# Substitutions in an antibody Fv against a gamma-glutamylcyclotransferase family protein

The starting design was an antibody Fv modelled against helices and loops of a gamma-glutamylcyclotransferase family protein from Gammaproteobacteria. All structures and changes in binding described here came from computation, not experiment.

Target sequence: MAFNLHPHRVAVYGTLKRGRSNHGFLKGARYLGTDRLVTITLYDLGPCPAARMEKSQGVEVEVYAVTPRGLNRLDQLEEHIPRSPERSVYDRKEVGTRHGPAWVYLYNLPVKGFRRIVRGGW

Starting design: VH: QVQLVQSGAEVKKPGASVKVSCKASGYDIDDYPMNWMRQAPGQGLEWMGWIWDSDGLLTYADKFQGRVTFTLDTSISTAYMELSRLRSDDTAVYYCARLLFNTGDLRDYWGQGTLVTVSS VL: DVVMTQSPLSLPVTLGQPASISCRSSQSLLYGGLNNRLHWYLQKPGQSPQLLIYLASDRASGVPDRFSGSGSGTDFTLKISRVEAEDVGVYYCMQKIQFLVTFGQGTKLEIK

Backbone model:
């Protein structure tokens, strides 16, 4: 076997979820299943959610295996700059999931004044 | 360097279809969305949509949904736009472009344009 | 759907004088509280459009400093401090958020 075509995992919680507006950016990804993450909390920005690395009562995510090109397209959608995470709209960090370690996009901008979502989903 | 070169001008009759090609050099066309715009004579620019992936990561602007098809042939680094059931008001210059990413590559690359004339 | 509205649509100007073009969007273009996803293009006669200003206020490479962009949210302005003959053409504002694109109607700048 030459190598894993889908070497990256991504846990998604917002517009990338099945049935949501940006799900098409996961075309070609392999669906691994759901999980509930107590390591992140969501904030409702209105048009989309924002995740922070803050303890919660369980935020529902979908986990996908993606190609390197697929991860790059997700980075561009989320406006993540791999070489300059601090200048990115969303940073991404690995978190544990029942499907293995997965990237989660984490919002770098202030969330003061937005409604928190500590369980379930957006 | 990045360059987009389009196919030559076309004259079509109403009801026909046209397929415009856009050959890219200097980068891998699977890495960036290819946008299509058009500009009727004396009119402004109109976005038609984009294609990013030969297997169907694409978006069509609502006005063109059902009449336009975008495809890629990555083996020859070429994007295609096909517009069907042509009408006289489809007469326009059609452009392909790789548009800036707001936080990434802040440069635009446009093809030279392809005039499509639809006349009886 | 984001609607982009430019004014004026026709702008005759005397060589050496300033020019100002307005662009309004139906929705705020201040994305995520970070920056405005509004860009300006110039299409010179017989040419493809070229990027002039990005993110409302930053000049593209090679663009003279007599061009400046300002504004935030829904109201944006392109200014030319002193118009030169090479500035003739049609100016477009464009919004691009999450890869969806809308152009303004264009402003035709002509020398009187």
């Amino acid at each position: 076997m030459a190598f894993n075509l889908h070497p990256h995992r991504v846990a998604v919680y917002g517009t990338l979820k099945r049935g949501r507006s940006n799900h098409g950016f996961l075309k070609g990804a392999r669906y691994l299943g759901t999980d509930r993450l107590v390591t992140i909390t969501l904030y409702d920005l209105g048009p989309c959610p924002a995740a922070r690395m803050e303890k919660s009562q369980g935020v529902e995510v979908e986990v996908y295996a993606v190609t390197p090109r697929g991860l790059n397209r997700l980075d561009q959608l989320e406006e993540h700059i791999p070489r300059s995470p601090e200048r990115s709209v969303y940073d991404r960090k690995e978190v544990g999931t029942r499907h293995g370690p997965a990237w989660v996009y984490l919002y770098n901008l202030p969330v003061k004044g937005f409604r928190r979502i500590v369980r379930g989903g957006w | 360097q990045v360059q987009l070169v389009q196919s030559g001008a076309e004259v079509k009759k109403p009801g026909a279809s046209v397929k415009v090609s856009c050959k890219a050099s200097g980068y891998d066309i699977d890495d960036y969305p290819m946008n299509w715009m058009r500009q009727a004579p004396g009119q402004g620019l109109e976005w038609m949509g984009w294609i990013w992936d030969s297997d169907g990561l694409l978006t069509y602007a609502d006005k063109f949904q059902g009449r336009v098809t975008f495809t890629l042939d990555t083996s020859i680094s070429t994007a295609y736009m096909e517009l069907s059931r042509l009408r006289s008001d489809d007469t326009a210059v059609y452009y392909c472009a790789r548009l800036l990413f707001n936080t990434g590559d802040l440069r635009d690359y446009w093809g030279q344009g392809t005039l499509v004339t639809v006349s009886s | 759907d984001v609607v982009m509205t430019q004014s004026p649509l026709s702008l005759p100007v005397t060589l050496g004088q300033p020019a100002s073009i307005s662009c309004r969007s139906s929705q705020s273009l201040l994305y995520g509280g970070l920056n405005n996803r509004l860009h300006w293009y110039l299409q010179k006669p017989g040419q493809s459009p070229q990027l002039l200003i990005y993110l409302a206020s930053d000049r593209a490479s090679g663009v003279p400093d007599r061009f400046s962009g300002s504004g935030s949210g829904t109201d944006f302005t392109l200014k030319i401090s002193r118009v030169e003959a090479e500035d003739v053409g049609v100016y477009y504002c464009m919004q691009k958020i999450q890869f969806l694109v809308t152009f303004g109607q264009g402003t035709k700048l002509e020398i009187k």

Binder residues carry H: (heavy chain) or L: (light chain), and target residues have no prefix. Numbering is sequential along each chain.

Aspartates in CDR-H1 and CDR-H2 formed salt bridges with Arg69 and Arg73, while H:Trp50, H:Trp52 and L:Phe99 gathered around Phe25. CDR-H3 lay against Gln76, Glu79 and Ile81, and CDR-L1 reached Glu79 and Tyr107.

## L:G32L

L:Gly32 in CDR-L1, whose backbone hydrogen-bonded to Tyr107, became leucine. The design came out far ahead of the start in the prediction, and the substitution was carried forward. Leucine kept the hydrogen bond but showed no new steady contact, so the contacts in this model did not explain the gain. It may have stiffened the loop or offered hydrophobic surface to the target.

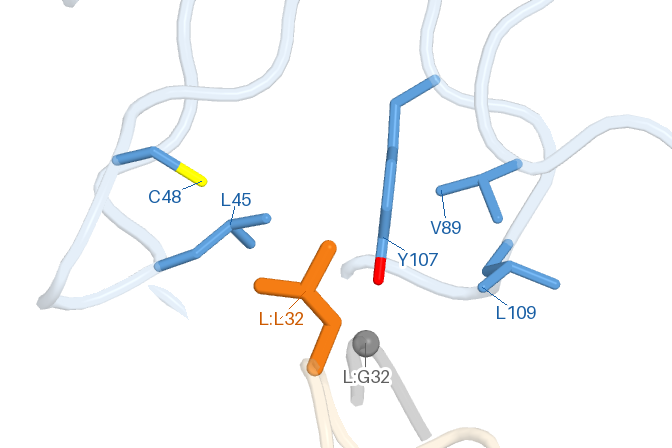
L:G32L, with the old residue in gray, the new side chain in orange, and target residues including Cys48, Val89 and Tyr107 in blue. Here and below, any dashes link polar atoms that lie close in one sampled model; the text follows the consensus of the predictions, so the two can differ.

## H:W52R

Arginine replaced H:Trp52 in CDR-H2, which rested against Phe25, Arg73 and Gln76. This was predicted to be damaging, and tryptophan stayed. Arginine still touched Arg73 and hydrogen-bonded to Gln76, but no longer reached Phe25. Although H:Leu57 picked up contact with Phe25, that probably could not make up for losing the broad aromatic ring.

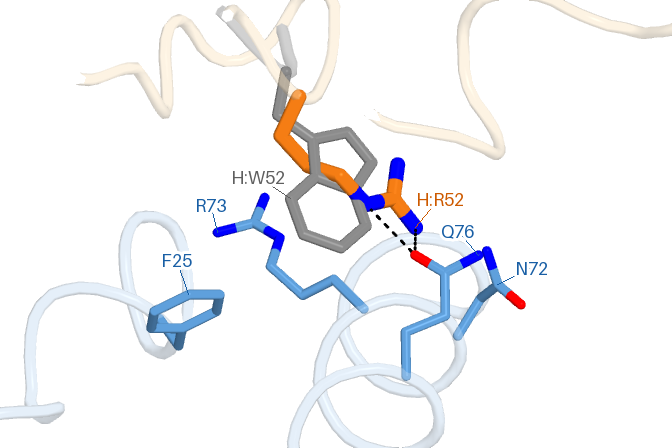
H:W52R beside target Phe25, Arg73 and Gln76.

## L:R37G

L:Arg37 in CDR-L1, the salt-bridge partner of Glu79, was changed to glycine. In the prediction, this fell far behind the best design so far and was dropped. Glycine made no lasting contact with the target. L:Tyr31 and L:Leu32 gained packing nearby, but apparently too little to offset the loss of a partner for the carboxylate.

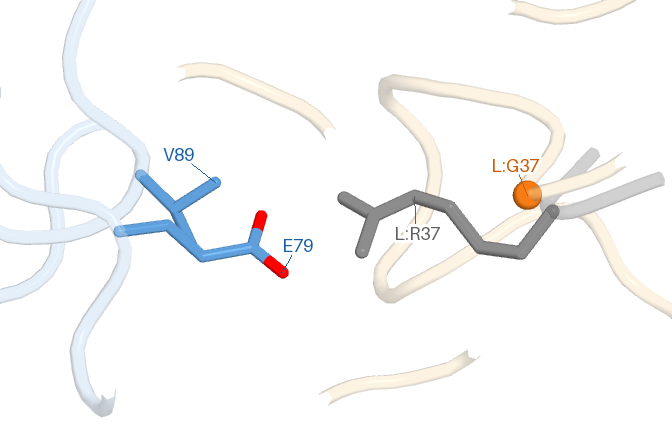
L:R37G with target Glu79 and Val89.

## L:R37Q

The same arginine, still paired with Glu79, was next exchanged for glutamine. The substitution was predicted to be severely damaging and was not kept. The Fv could not be placed reliably on the target, so no new contacts could be assigned. A neutral amide may have been a poor substitute beside Glu79, despite its ability to donate hydrogen bonds.

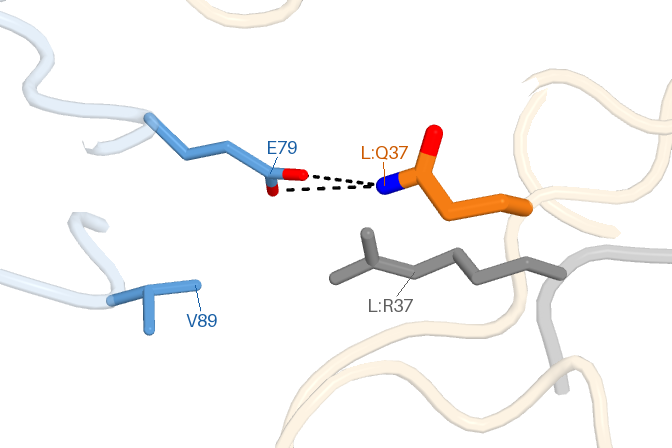
L:R37Q with target Glu79 and Val89.

## H:D30L and L:R37H

This design put leucine at H:Asp30 in CDR-H1, which lay against Arg69 and formed a salt bridge with it, and histidine at L:Arg37, opposite Glu79. It came out ahead in the prediction, and both substitutions were retained.

H:Leu30 stayed against Arg69 without the salt bridge, and L:His37 hydrogen-bonded to Glu79. Packing also appeared between H:Leu57 and Phe25, H:Asn102 and Ile81, and L:Tyr31 and Glu79. Neighbouring aspartates may have sufficed for Arg69, while histidine, which can carry a positive charge, may have served Glu79 as glycine and glutamine could not. Neither substitution was tested alone, so the gain could be credited only to the pair.

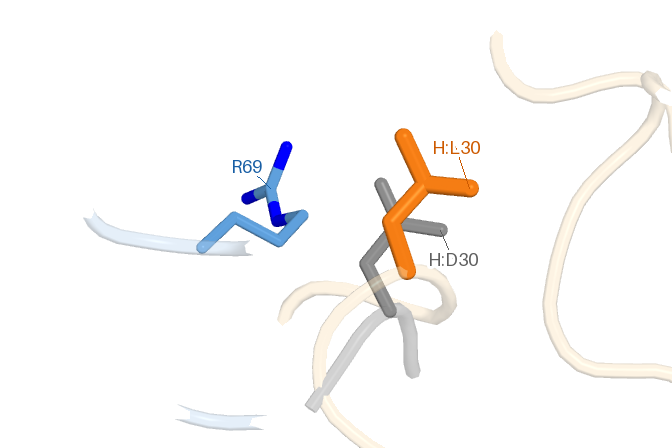
H:D30L next to target Arg69.

## H:N102L

H:Asn102 in CDR-H3, now touching Ile81, was replaced by leucine. The change was predicted to be advantageous, making this the best design so far. Leucine touched the same residue, so the likely benefit was a closer chemical match, with a hydrocarbon side chain replacing a polar amide against isoleucine.

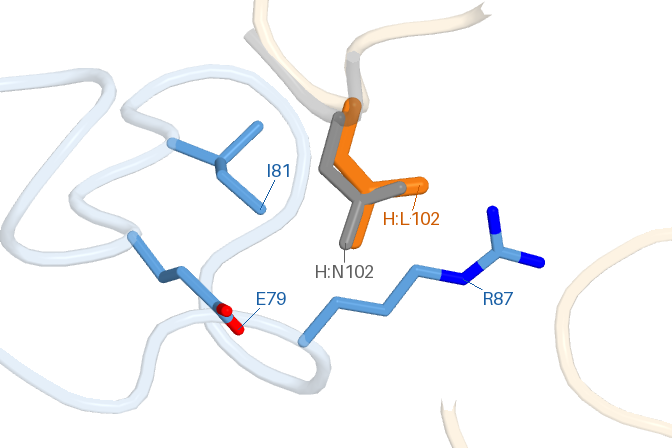
H:N102L among target Glu79, Ile81 and Arg87.

## L:Y31F

L:Tyr31 in CDR-L1 leaned on Glu79, and substituting phenylalanine removed its hydroxyl. Predicted binding was about the same, so the change was tolerated but not adopted. The ring still met Glu79 and also touched Val89, suggesting that the hydroxyl contributed little overall.

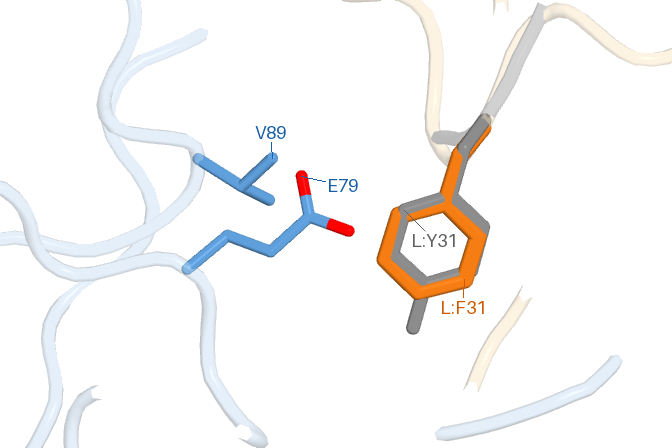
L:Y31F beside target Glu79 and Val89.

## L:N35D

Aspartate took the place of L:Asn35 in CDR-L1, which hydrogen-bonded to the backbone of Arg87. The design came out far behind in the prediction and was set aside. Aspartate found no steady partner, and L:Leu34 lost touch with Ser88, though the H:Leu30 backbone gained a hydrogen bond to Arg73. Aspartate resembles asparagine in shape but lacks its donor group, which the Arg87 backbone probably needed. Its charge may also have been unwelcome near Glu79.

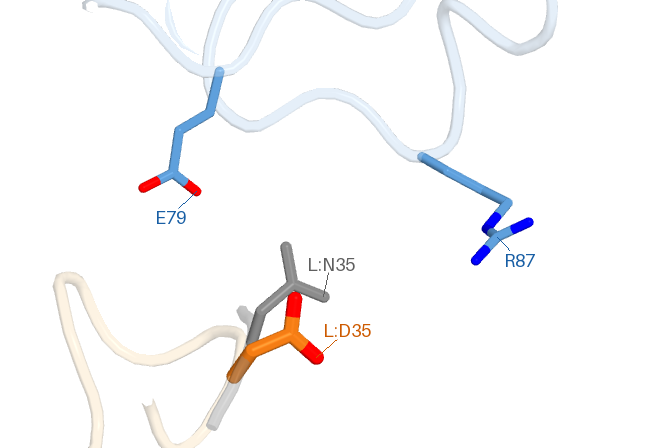
L:N35D with target Glu79 and Arg87.

## L:Q98Y

L:Gln98 in CDR-L3, hydrogen-bonded to Asn22 and the backbone of Leu77, became tyrosine. This was predicted to be damaging, so glutamine remained. Tyrosine held no consistent contact with the target, although L:Asn35 gained a hydrogen bond to Glu79. The rigid ring probably could not reach the partners that a flexible amide had bridged.

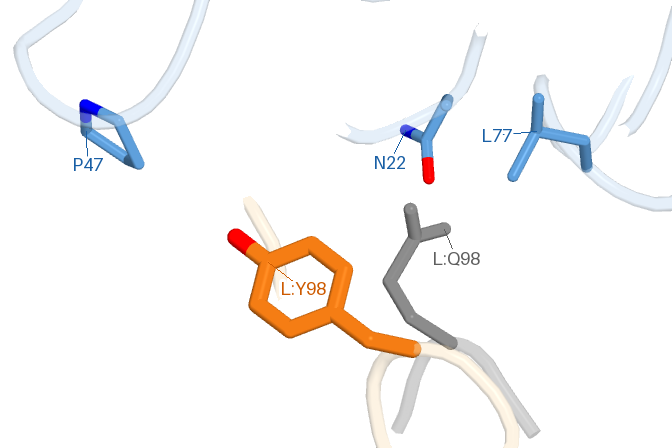
L:Q98Y near target Asn22, Pro47 and Leu77.

## H:D28G and L:F99I

Glycine replaced H:Asp28 in CDR-H1, which formed a salt bridge with Arg69, and isoleucine replaced L:Phe99 in CDR-L3, which sat against Phe25, Gln76 and Leu77. The prediction put this design far behind, and neither substitution was kept. The modelled complex was too uncertain to show new contacts. Loss of the charge pair, the aromatic packing or both could have been responsible.

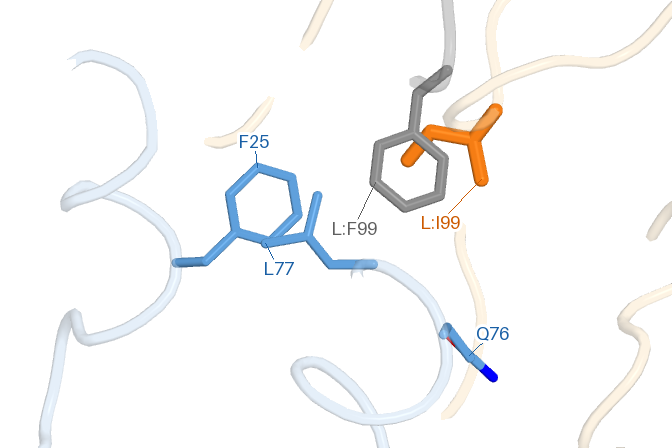
L:F99I with target Phe25, Gln76 and Leu77.

## L:Y31E

L:Tyr31, with its ring against Glu79, was changed to glutamate. The substitution was predicted to be highly damaging and was discarded. The new carboxylate sat close to that of Glu79. L:Leu32 lost its contacts with Val89 and Tyr107, and L:Gln98 its bond to Leu77, while L:Asn35 gained one to Glu79. Since phenylalanine had been tolerated, charge repulsion and loss of the ring were the likely causes.

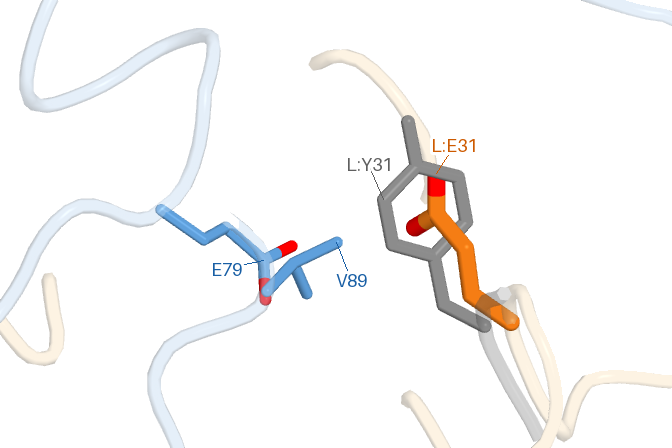
L:Y31E beside target Glu79 and Val89.

## L:L32G

L:Leu32, which by now nestled against Cys48 and Val89 and still bonded to Tyr107, was returned to glycine. The design came out behind in the prediction, and leucine was retained. The backbone hydrogen bond survived and L:Asn35 gained a bond to Glu79, but the side-chain packing disappeared. This supported a hydrophobic contribution from leucine, at least in this background.

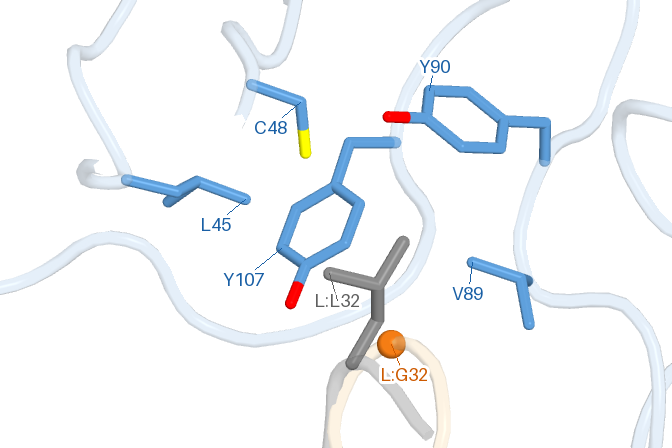
L:L32G among target Leu45, Cys48, Val89 and Tyr107.

## L:L34W

Tryptophan replaced L:Leu34 in CDR-L1, which fitted against Arg87, Ser88, Val89 and Leu109. It was predicted to be very damaging and was not carried forward. Tryptophan lost Ser88 but kept the other partners and hydrogen-bonded to the Arg87 backbone, and H:Asp53 gained packing against Arg73. These contacts did not account for so large a drop, though the bulkier ring may have strained the fit.

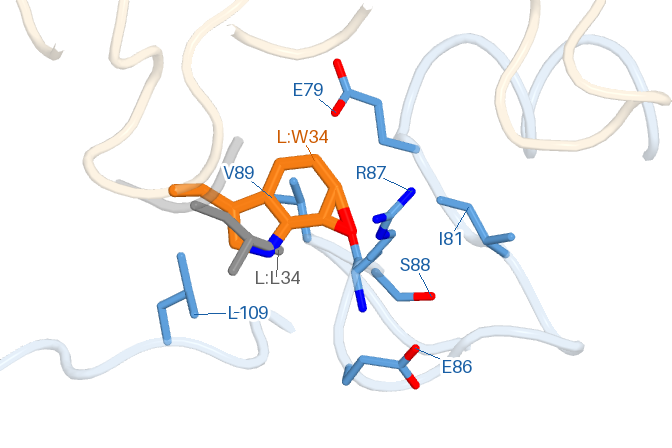
L:L34W with target Arg87, Ser88, Val89 and Leu109.

## H:W52H

H:Trp52, spanning Phe25, Arg73 and Gln76, was exchanged for histidine. This came out far behind the best design so far in the prediction and was dropped. Like arginine, histidine touched Arg73 and hydrogen-bonded to Gln76 but missed Phe25. L:Gln98 also lost its bond to Leu77, and L:Phe99 its contact with Gln76. Both replacements suggested that a polar bond could not substitute for the large indole surface.

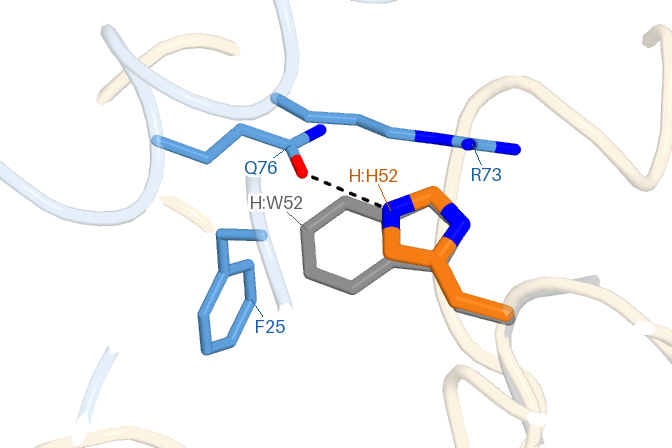
H:W52H beside target Phe25, Arg73 and Gln76.

## The design with L:G32L, H:D30L, L:R37H and H:N102L

The best design overall carried these four substitutions. It came out far ahead of the start in the prediction, with a confidently modelled interface.

Final design: VH: QVQLVQSGAEVKKPGASVKVSCKASGYDILDYPMNWMRQAPGQGLEWMGWIWDSDGLLTYADKFQGRVTFTLDTSISTAYMELSRLRSDDTAVYYCARLLFLTGDLRDYWGQGTLVTVSS VL: DVVMTQSPLSLPVTLGQPASISCRSSQSLLYLGLNNHLHWYLQKPGQSPQLLIYLASDRASGVPDRFSGSGSGTDFTLKISRVEAEDVGVYYCMQKIQFLVTFGQGTKLEIK

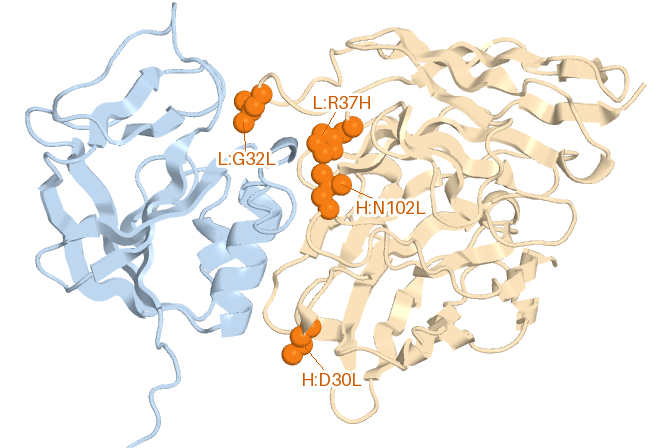
The whole final complex, with the target in pale blue, the binder in pale orange, and side chains that differ from the start as orange spheres.

## What this target wants from a binder

The predictions favored a large aromatic side chain at H:52, joining H:Trp50 and L:Phe99 around Phe25. They also favored leucine at L:32 against Cys48 and Val89, at L:34 along Arg87 to Val89, and at H:102 against Ile81. Either tyrosine or phenylalanine suited L:31.

Among polar contacts, they favored amides at L:35 and L:98 for bonding to the target backbone, and arginine or histidine at L:37 for Glu79, with histidine tested only alongside H:Leu30. The best design kept aspartates facing Arg69 and Arg73, though their individual contributions were not isolated.

The predictions argued against acidic residues at L:31 or L:35, glycine at L:32, glycine or glutamine at L:37, bulky rings at L:34 or L:98, arginine or histidine at H:52, and the combined loss of H:Asp28 and L:Phe99.